The target is a DUF3168 domain-containing protein from Actinomycetes, possibly just one domain of it. Its site is a stretch of β-strands and neighbouring loops, with a mix of charged, polar and nonpolar side chains. The binder is an antibody Fv. All structures and binding effects described here are inferred by computation, not observed in experiments.

Target sequence: MTDRFDTVLADLVRELREAGIGRVDWDPSRLIAPCAVVTLTELEPGTLDGDLTATWETVLIAPDLSRTASIRQLASLLGAALTVIDTDDRIRASSVSLPSSGQHRLPALIITHTTPVKGT

Starting design: VH: QVQLKESGPGLVAPSQSLSITCTVSGFSLTSRGVHWVRQPPGKGLEWLGIIRYIGIIEYDSALMSRLSISKDNSKSQVFLKMNSLQSTDTAMYYCASGYFFRRLPLEYWGQGTLVTVSA VL: DVLMTQTPLSLPVSLGDQASISCRSSQILLAIKGKAYLEWYLQKPGQSPKLLIYKTSNRASGVPDRFSGSGSGTDFTLKISGVEAEDLGVYYCFQSQIAPDTFGGGTQLEIK

Co-folded model of the target and the binder:
């Protein structure tokens, strides 16, 4: 079923929460790790029938614990996220800061994936 | 028209801190991220980090303990701060941005601002 | 971090020649679907860098057809057919497939 990108975004957030990621949002301003952020990074014309292809980046963010504990948290977040997301591009390991925590660096995995969306 | 412009201190003493402001126009910081890139005189480009449009920040791994990036959406300004300056931090500092929502590529660049770290 | 090694460091050419610039990554830039996130930038003397190619082979808006990018895995190439005077400067590859983003060391294209 093809929906507007704002509906697809809301569905992604809901499904990630249902998969067990307790804090998921498109607005990271109040998020605390462990969490996930779903962002739109691209809209392109689809191949047929005038639909668009949306590219999402879903950022999985673990708290900054011991190295082993942080890796285990990222692995748990990834396992949950992959029950919802079919990645067809890349997953990047990164270090990120959330707006809510200032400059504190947190370990992260970034999943790039696409869905069809309606233009209107 | 998309434009970015860097403004920095010019000359800074070692061990002090650097602050550079990137002022953007022609787009909203709520719709595009901004990267920081530097270039020491006569040397190559070095990526420093990005603040994404949603406010998540990524950093270069070697410099991340000394860097901070922040923004003020209402003032259309992005800030780079770097602590514990060394002479090797002397460089031209650029801010750069891409297309609506995209992290990459870096289609728009500021003219750069030279920062010299000297004793 | 991924080290991006460019060869040659300097490439002297005559106008009208074909030029080929190599960029090699220290790790495989694996793209499951599509092309790797690898870009090429040109920096002319005294200017900011300018985007030429993104996602390995896509030309940016306004970039002439004489520029073409290709490659996969660890080996990437920028080709310039029929070099013109405006093409002179330093070329940088840039990868964002594996964090953190990294530039190559640069290749200077210059007249013989």
């Amino acid at each position: 079923m093809t929906d507007r990108f704002d509906t697809v975004l809301a569905d992604l957030v809901r499904e990630l929460r249902e998969a067990g990621i307790g804090r998921v949002d498109w607005d990271p301003s109040r998020l605390i790790a462990p969490c996930a952020v779903v962002t739109l990074t691209e809209l392109e014309p689809g191949t047929l029938d005038g639909d668009l292809t949306a590219t999402w980046e879903t950022v999985l963010i673990a708290p900054d614990l011991s190295r082993t504990a942080s890796i285990r948290q990222l692995a748990s977040l990834l396992g949950a996220a992959l029950t919802v997301i079919d990645t067809d591009d890349r997953i990047r390991a990164s270090s990120v800061s959330l707006p809510s925590s200032g400059q504190h660096r947190l370990p992260a995995l970034i999943i790039t994936h696409t869905t069809p969306v309606k233009g209107t | 028209q998309v434009q970015l412009k860097e403004s920095g201190p010019g000359l800074v003493a070692p061990s002090q801190s650097l602050s550079i402001t990137c002022t953007v126009s022609g787009f909203s910081l709520t719709s595009r991220g901004v990267h920081w890139v530097r270039q020491p005189p006569g040397k190559g480009l070095e990526w420093l980090g990005i603040i994404r449009y949603i406010g998540i920040i990524e950093y270069d791994s070697a410099l991340m303990s000394r860097l901070s990036i922040s923004k003020d959406n209402s003032k259309s300004q992005v800030f780079l701060k770097m602590n514990s300056l060394q002479s090797t931090d002397t460089a031209m500092y650029y801010c750069a941005s891409g297309y609506f929502f995209r992290r990459l590529p870096l289609e728009y660049w500021g003219q750069g601002t030279l920062v010299t770290v000297s004793a | 971090d991924v080290l991006m090694t460019q060869t040659p460091l300097s490439l002297p050419v005559s106008l009208g020649d074909q030029a080929s610039i190599s960029c090699r990554s220290s790790q495989i830039l694996l793209a499951i679907k599509g092309k790797a996130y690898l870009e090429w930038y040109l920096q002319k003397p005294g200017q900011s860098p300018k985007l030429l190619i993104y996602k390995t082979s896509n030309r940016a808006s306004g970039v002439p057809d004489r520029f073409s990018g290709s490659g996969s895995g660890t080996d990437f190439t920028l080709k310039i057919s029929g070099v013109e005077a405006e093409d002179l400067g330093v070329y940088y590859c840039f990868q964002s497939q594996i964090a953190p983003d990294t530039f190559g060391g640069g290749t200077q294209l210059e007249i013989k």

Binder residues are marked HC (heavy chain) or LC (light chain), and unmarked residues belong to the target. Numbering runs sequentially along each chain rather than following an antibody scheme.

Round 1 combines HC I57T and HC Y59L in CDR-H2 with HC R103L in CDR-H3, for a large predicted gain. HC T57 keeps the backbone pairing with S97 and adds hydrogen bonds to S97 and R105. HC L59 still lies against R105 but gives up the tyrosine's hydrogen bond to Q103. HC L103 removes a positive charge near R92 and contacts E42. Added polar bonding and reduced repulsion may both help, though their shares cannot be separated. All three changes carry forward.

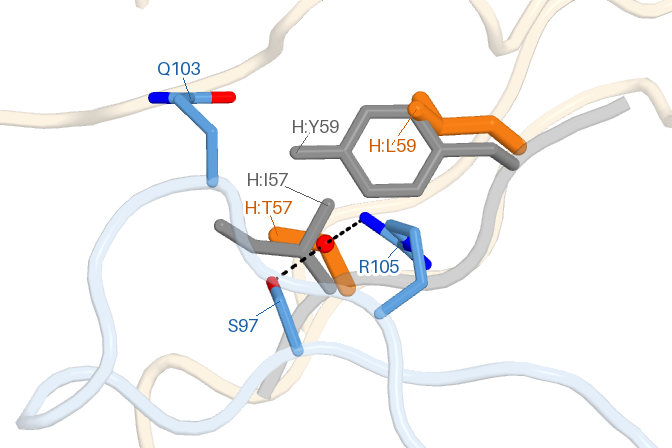
HC I57T and HC Y59L near S97, Q103 and R105, with old side chains in gray, new ones in orange and target residues in blue. Each close-up shows one of several predicted models, with close polar atoms joined by dashes; a bond that most other predictions lack is treated as absent in the text.

Round 2 makes HC I54V in CDR-H2 and gives a predicted gain. Valine touches P28 and T39 just as isoleucine does, with one carbon fewer. Meanwhile, HC R102 picks up a backbone hydrogen bond with T41 and a salt bridge with E42. The smaller branched side chain may let the loops settle more comfortably. HC V54 joins the best design so far.

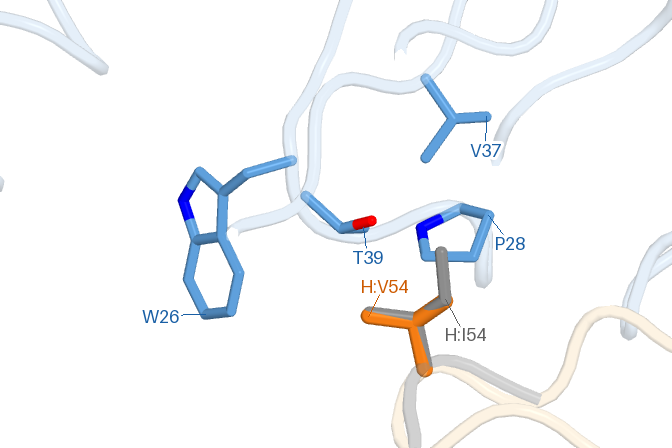
HC I54V beside W26, P28, V37 and T39.

In round 3, HC L103V, LC Y37R and LC S96K bring a large predicted loss. The variant has no reliable bound arrangement. In the best design so far, HC L103 rests on T41, LC Y37 (CDR-L1) contacts D89 and R90, and LC S96 (CDR-L3) hydrogen-bonds to R90. Two new positive charges near that arginine are a plausible cause.

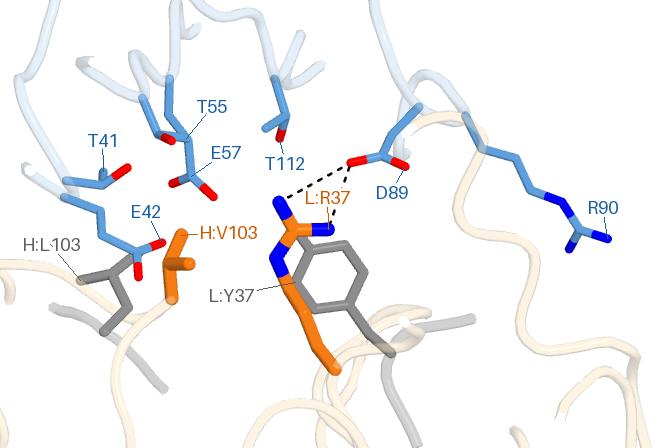
LC Y37R and HC L103V, with T41, E42, D89 and R90 among the target residues drawn.

Round 4 tries HC Y53H, HC F100L and LC Y37Q, and the result is a large predicted loss. In CDR-H2, histidine touches T39 but loses the tyrosine's packing and hydrogen bond at L40. LC Q37 no longer holds D89 or R90, and LC S96 also lets go of R90. HC position 100 makes no lasting contact either way. Losing the tyrosines probably matters, though neither is tested alone.

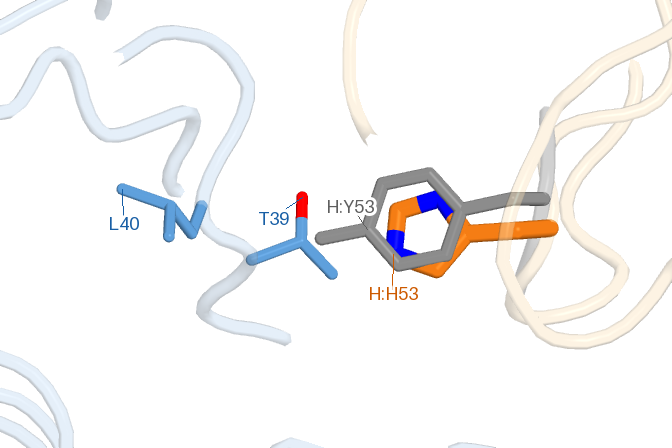
HC Y53H next to T39 and L40.

Round 5 changes three neighbours in CDR-H2, HC V54P, HC G55D and HC I56M, at a large predicted loss. No dependable complex emerges. Before the changes, HC V54 sits on P28 and T39, HC G55 grazes S97 and P99, and HC I56 fills a nonpolar patch formed by P28, V37, V96 and L98. Adding proline and removing glycine both restrict the backbone, which may distort the loop.

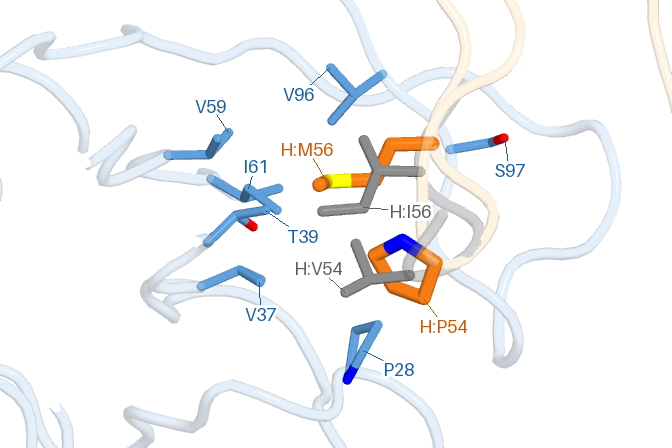
HC I56M and HC V54P near P28, V37, T39, V96 and S97.

With LC I32L in round 6, predicted binding is essentially unchanged. Both isomers lean on D89 from CDR-L1, so this spot seems indifferent to where the side chain branches. The best design so far keeps isoleucine.

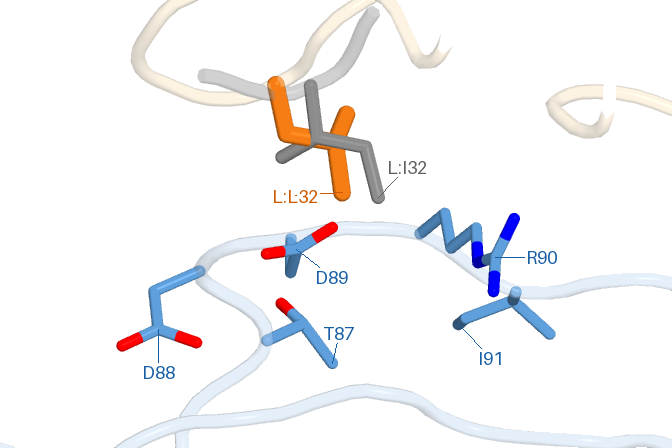
LC I32L beside D88, D89 and R90.

Round 7 introduces HC V54W, a large predicted loss. Tryptophan keeps P28 and T39 and also reaches T41 and E57. Touching more of the target does not help here, perhaps because the bulky ring crowds a space suited to valine and brings nonpolar surface up to an acidic group.

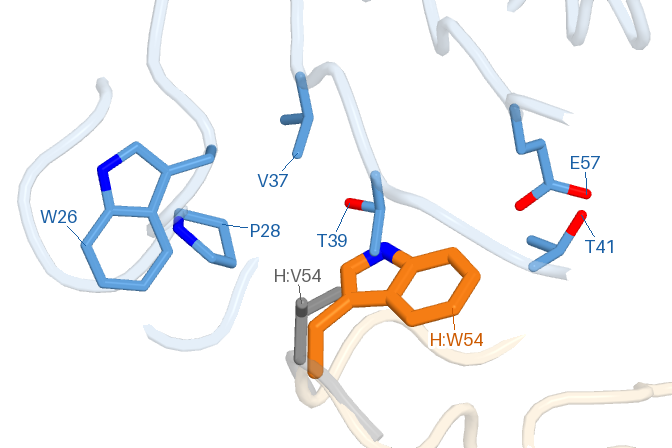
HC V54W among P28, T39, T41 and E57.

A large predicted loss follows from HC Y53K, HC V54F and LC I32G in round 8. Lysine preserves the hydrogen bond to the L40 backbone but lacks the ring's packing. HC F54 contacts P28 and T39 as valine does, while LC G32 leaves D89 and only brushes D88. HC I56 also loses L98, and HC F101 loses L40 and T41, suggesting a poorer fit across several loops.

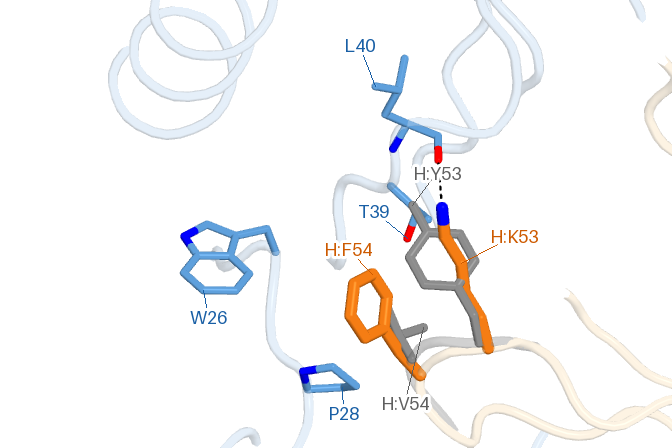
HC V54F and HC Y53K near W26, P28, T39 and L40.

Round 9 makes HC R52Y in CDR-H2, and the predicted loss is large. Arginine forms a salt bridge with E57, despite lying near the like-charged R92. Tyrosine hydrogen-bonds to both, but that bridge is gone, as is the one from LC D101 to R92. The paired charges appear to be worth more than relief from the repulsion.

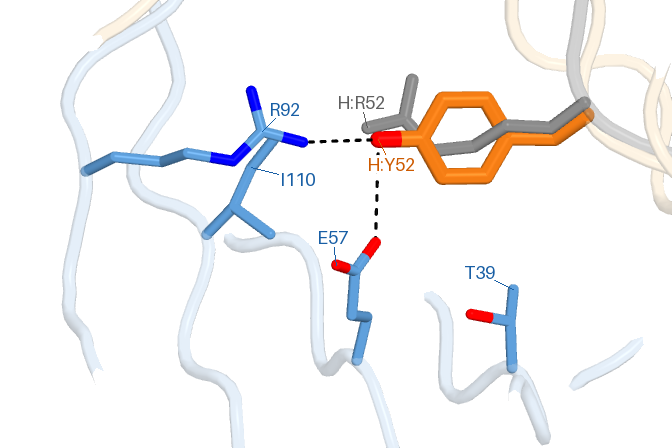
HC R52Y with T39, E57, R92 and I110.

HC L59N, in round 10, produces a predicted loss. Asparagine trades leucine's packing on R105 for a hydrogen bond, and the backbone of HC T57 loses its own bond to that residue. Nonpolar contact may hold the long arginine side chain in place better than a small amide can.

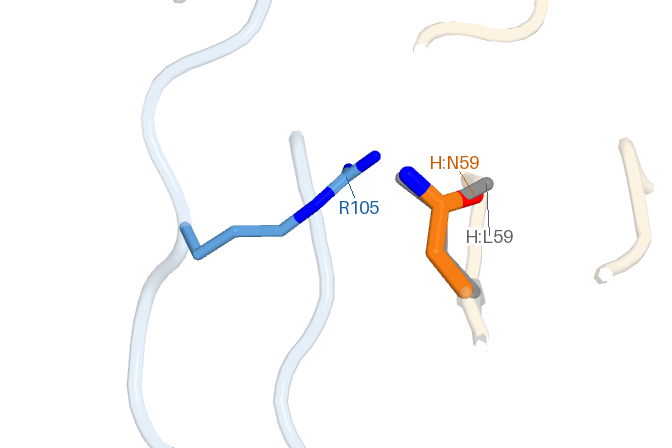
HC L59N beside R105.

Round 11 brings together HC F101L, HC E107D and LC I32L and yields a predicted gain. In CDR-H3, HC L101 covers L40 and T41 as phenylalanine does, while position 107 has no stable contact with either acid. LC L32 stays on D89. Elsewhere, HC R52 now packs against E57 and HC E58 against I110, although HC R102 and HC L103 lose contacts with T41. Since LC I32L is neutral alone, the heavy-chain changes are the likelier source, but they are not tested separately. All three are kept.

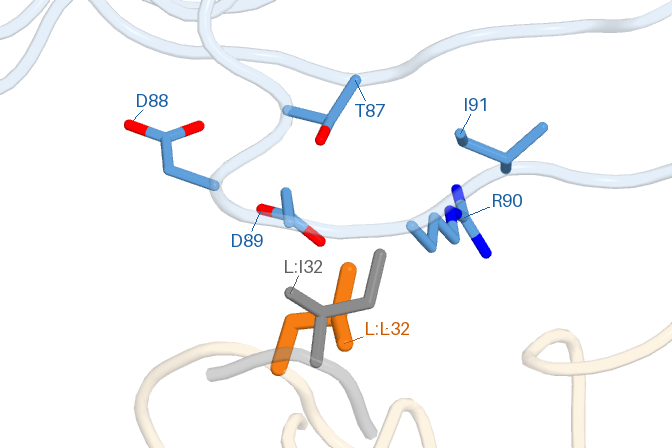
LC I32L alongside T87, D88, D89 and R90.

In round 12, HC T57R, HC E58R and LC Y37D cause a large predicted loss. The variant cannot be placed on the target with confidence. The changes remove the threonine that bonds to S97 and R105, the CDR-H2 glutamate that pairs with R92 and bonds to S94, and the tyrosine on D89 and R90. Repulsion is a likely explanation, since the new arginines would face R105 and R92, and the aspartate would face D89.

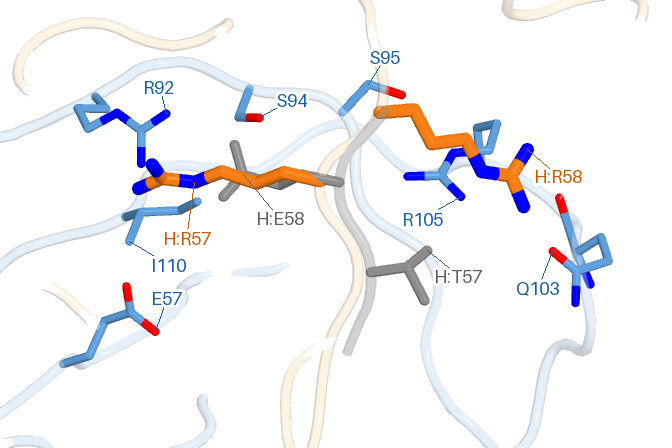
HC T57R and HC E58R near R92, S94 and R105, with the variant laid onto the earlier design's pose.

Round 13 lengthens a CDR-L3 side chain with LC D101E, giving a large predicted loss. The salt bridge with R92 survives, but HC R52 stops packing on E57 and HC E58 leaves I110. The extra methylene may push this cluster of charges out of alignment, so reach seems to matter as well as charge.

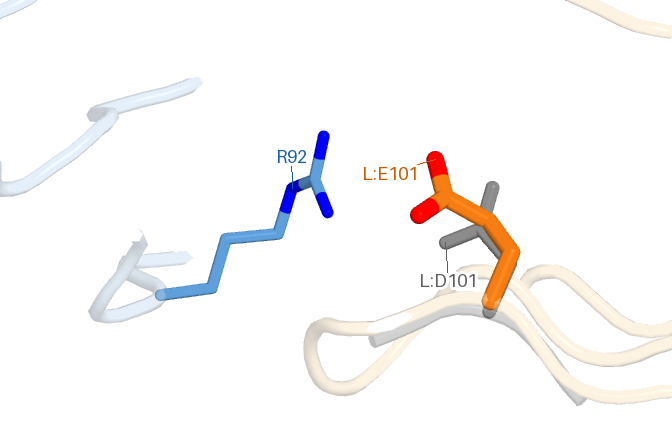
LC D101E facing R92.

Round 14 tests HC R102N in CDR-H3, with no clear predicted gain or loss. Arginine packs against E42 and forms a salt bridge with it, whereas asparagine only skims T41 and E42. This bridge apparently contributes little, as is common for ion pairs exposed to water. The best design so far retains arginine.

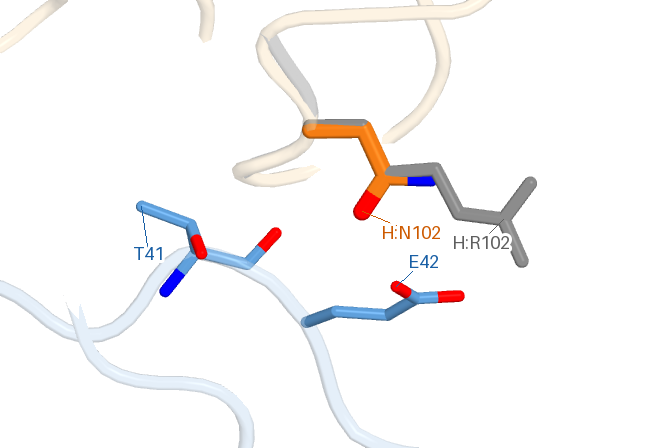
HC R102N near T41 and E42.

HC V54F on its own, in round 15, is a large predicted loss. The ring adds V37 to valine's contacts with P28 and T39, and new backbone hydrogen bonds link HC R102 to T41 and LC S96 to R92. These contacts do not explain the loss, but it fits the idea that space here is limited.

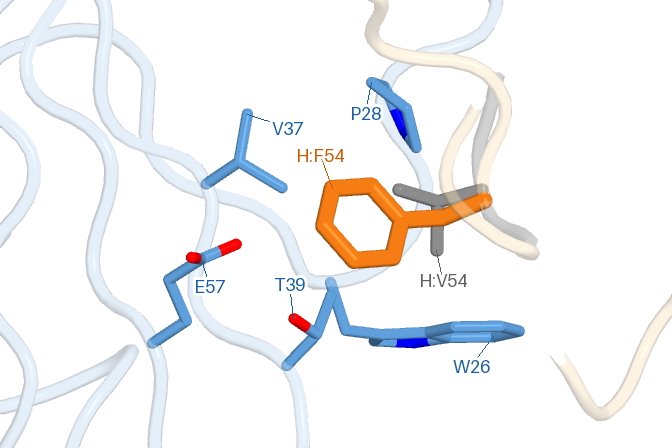
HC V54F among W26, P28, V37, T39 and E57.

Round 16 makes HC V54L, which also gives a large predicted loss. Leucine touches the same P28 and T39, while HC E58 slips off I110. Isoleucine also ranks below valine here, so even one additional carbon appears unwelcome, and leucine's different branching may add to the misfit.

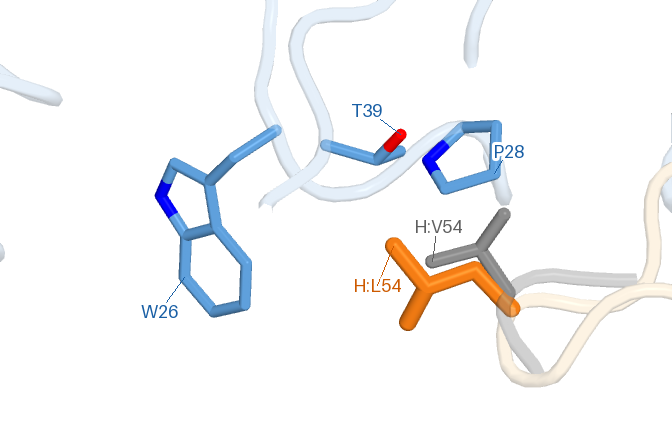
HC V54L beside W26, P28 and T39.

Round 17 combines HC G55N, LC L32I and LC Y37A, for a large predicted loss. No trustworthy binding mode is found. The swap at LC position 32, beside D89, is neutral in the other direction in round 6. Suspicion therefore falls on replacing the flexible glycine near S97 and P99, on stripping the ring from D89 and R90, or on both.

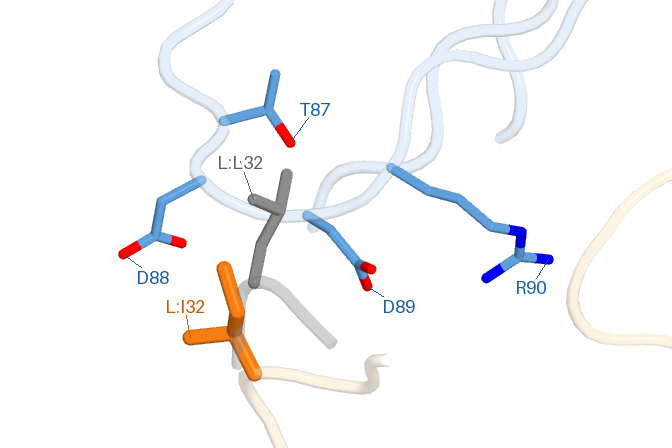
LC L32I near T87, D88, D89 and R90.

The best design overall comes from round 11. It carries HC I54V, HC I57T, HC Y59L, HC F101L, HC R103L, HC E107D and LC I32L. Its modelled interface is confident, and it shows a large predicted gain over the start.

Final design: VH: QVQLKESGPGLVAPSQSLSITCTVSGFSLTSRGVHWVRQPPGKGLEWLGIIRYVGITELDSALMSRLSISKDNSKSQVFLKMNSLQSTDTAMYYCASGYFLRLLPLDYWGQGTLVTVSA VL: DVLMTQTPLSLPVSLGDQASISCRSSQILLALKGKAYLEWYLQKPGQSPKLLIYKTSNRASGVPDRFSGSGSGTDFTLKISGVEAEDLGVYYCFQSQIAPDTFGGGTQLEIK

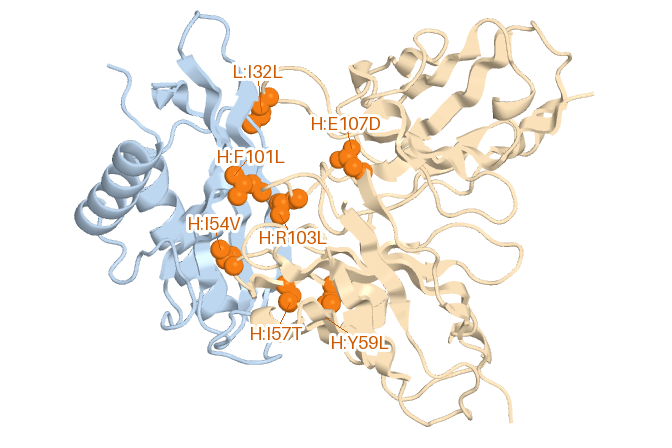
The final complex, with the target in pale blue, the binder in pale orange and side chains that differ from the start as orange spheres.

The predictions favor a binder that matches the charges at E57 and R92 closely: arginine at HC 52, glutamate at HC 58 and the short aspartate at LC 101. They also favor compact nonpolar packing from CDR-H2, with valine at HC 54 on P28 and T39, and leucine rather than asparagine at HC 59 on R105.

Other preferences rest on combined changes and are less certain. These are isoleucine at HC 56 in the nonpolar patch, threonine at HC 57 for S97 and R105, glycine at HC 55, and leucines at HC 101 and HC 103. The same caution applies to the tyrosines at HC 53, on L40, and LC 37, on D89 and R90, and to serine at LC 96. LC 32 accepts leucine or isoleucine, and the salt bridge from HC 102 to E42 looks dispensable.

The predictions argue against anything larger than valine at HC 54, removing the positive charge at HC 52, or lengthening the acid at LC 101. New positive charges facing R90, R92 or R105 also look risky. On this surface, side chains of the fitting size and charge are predicted to do better than ones that simply touch more of the target.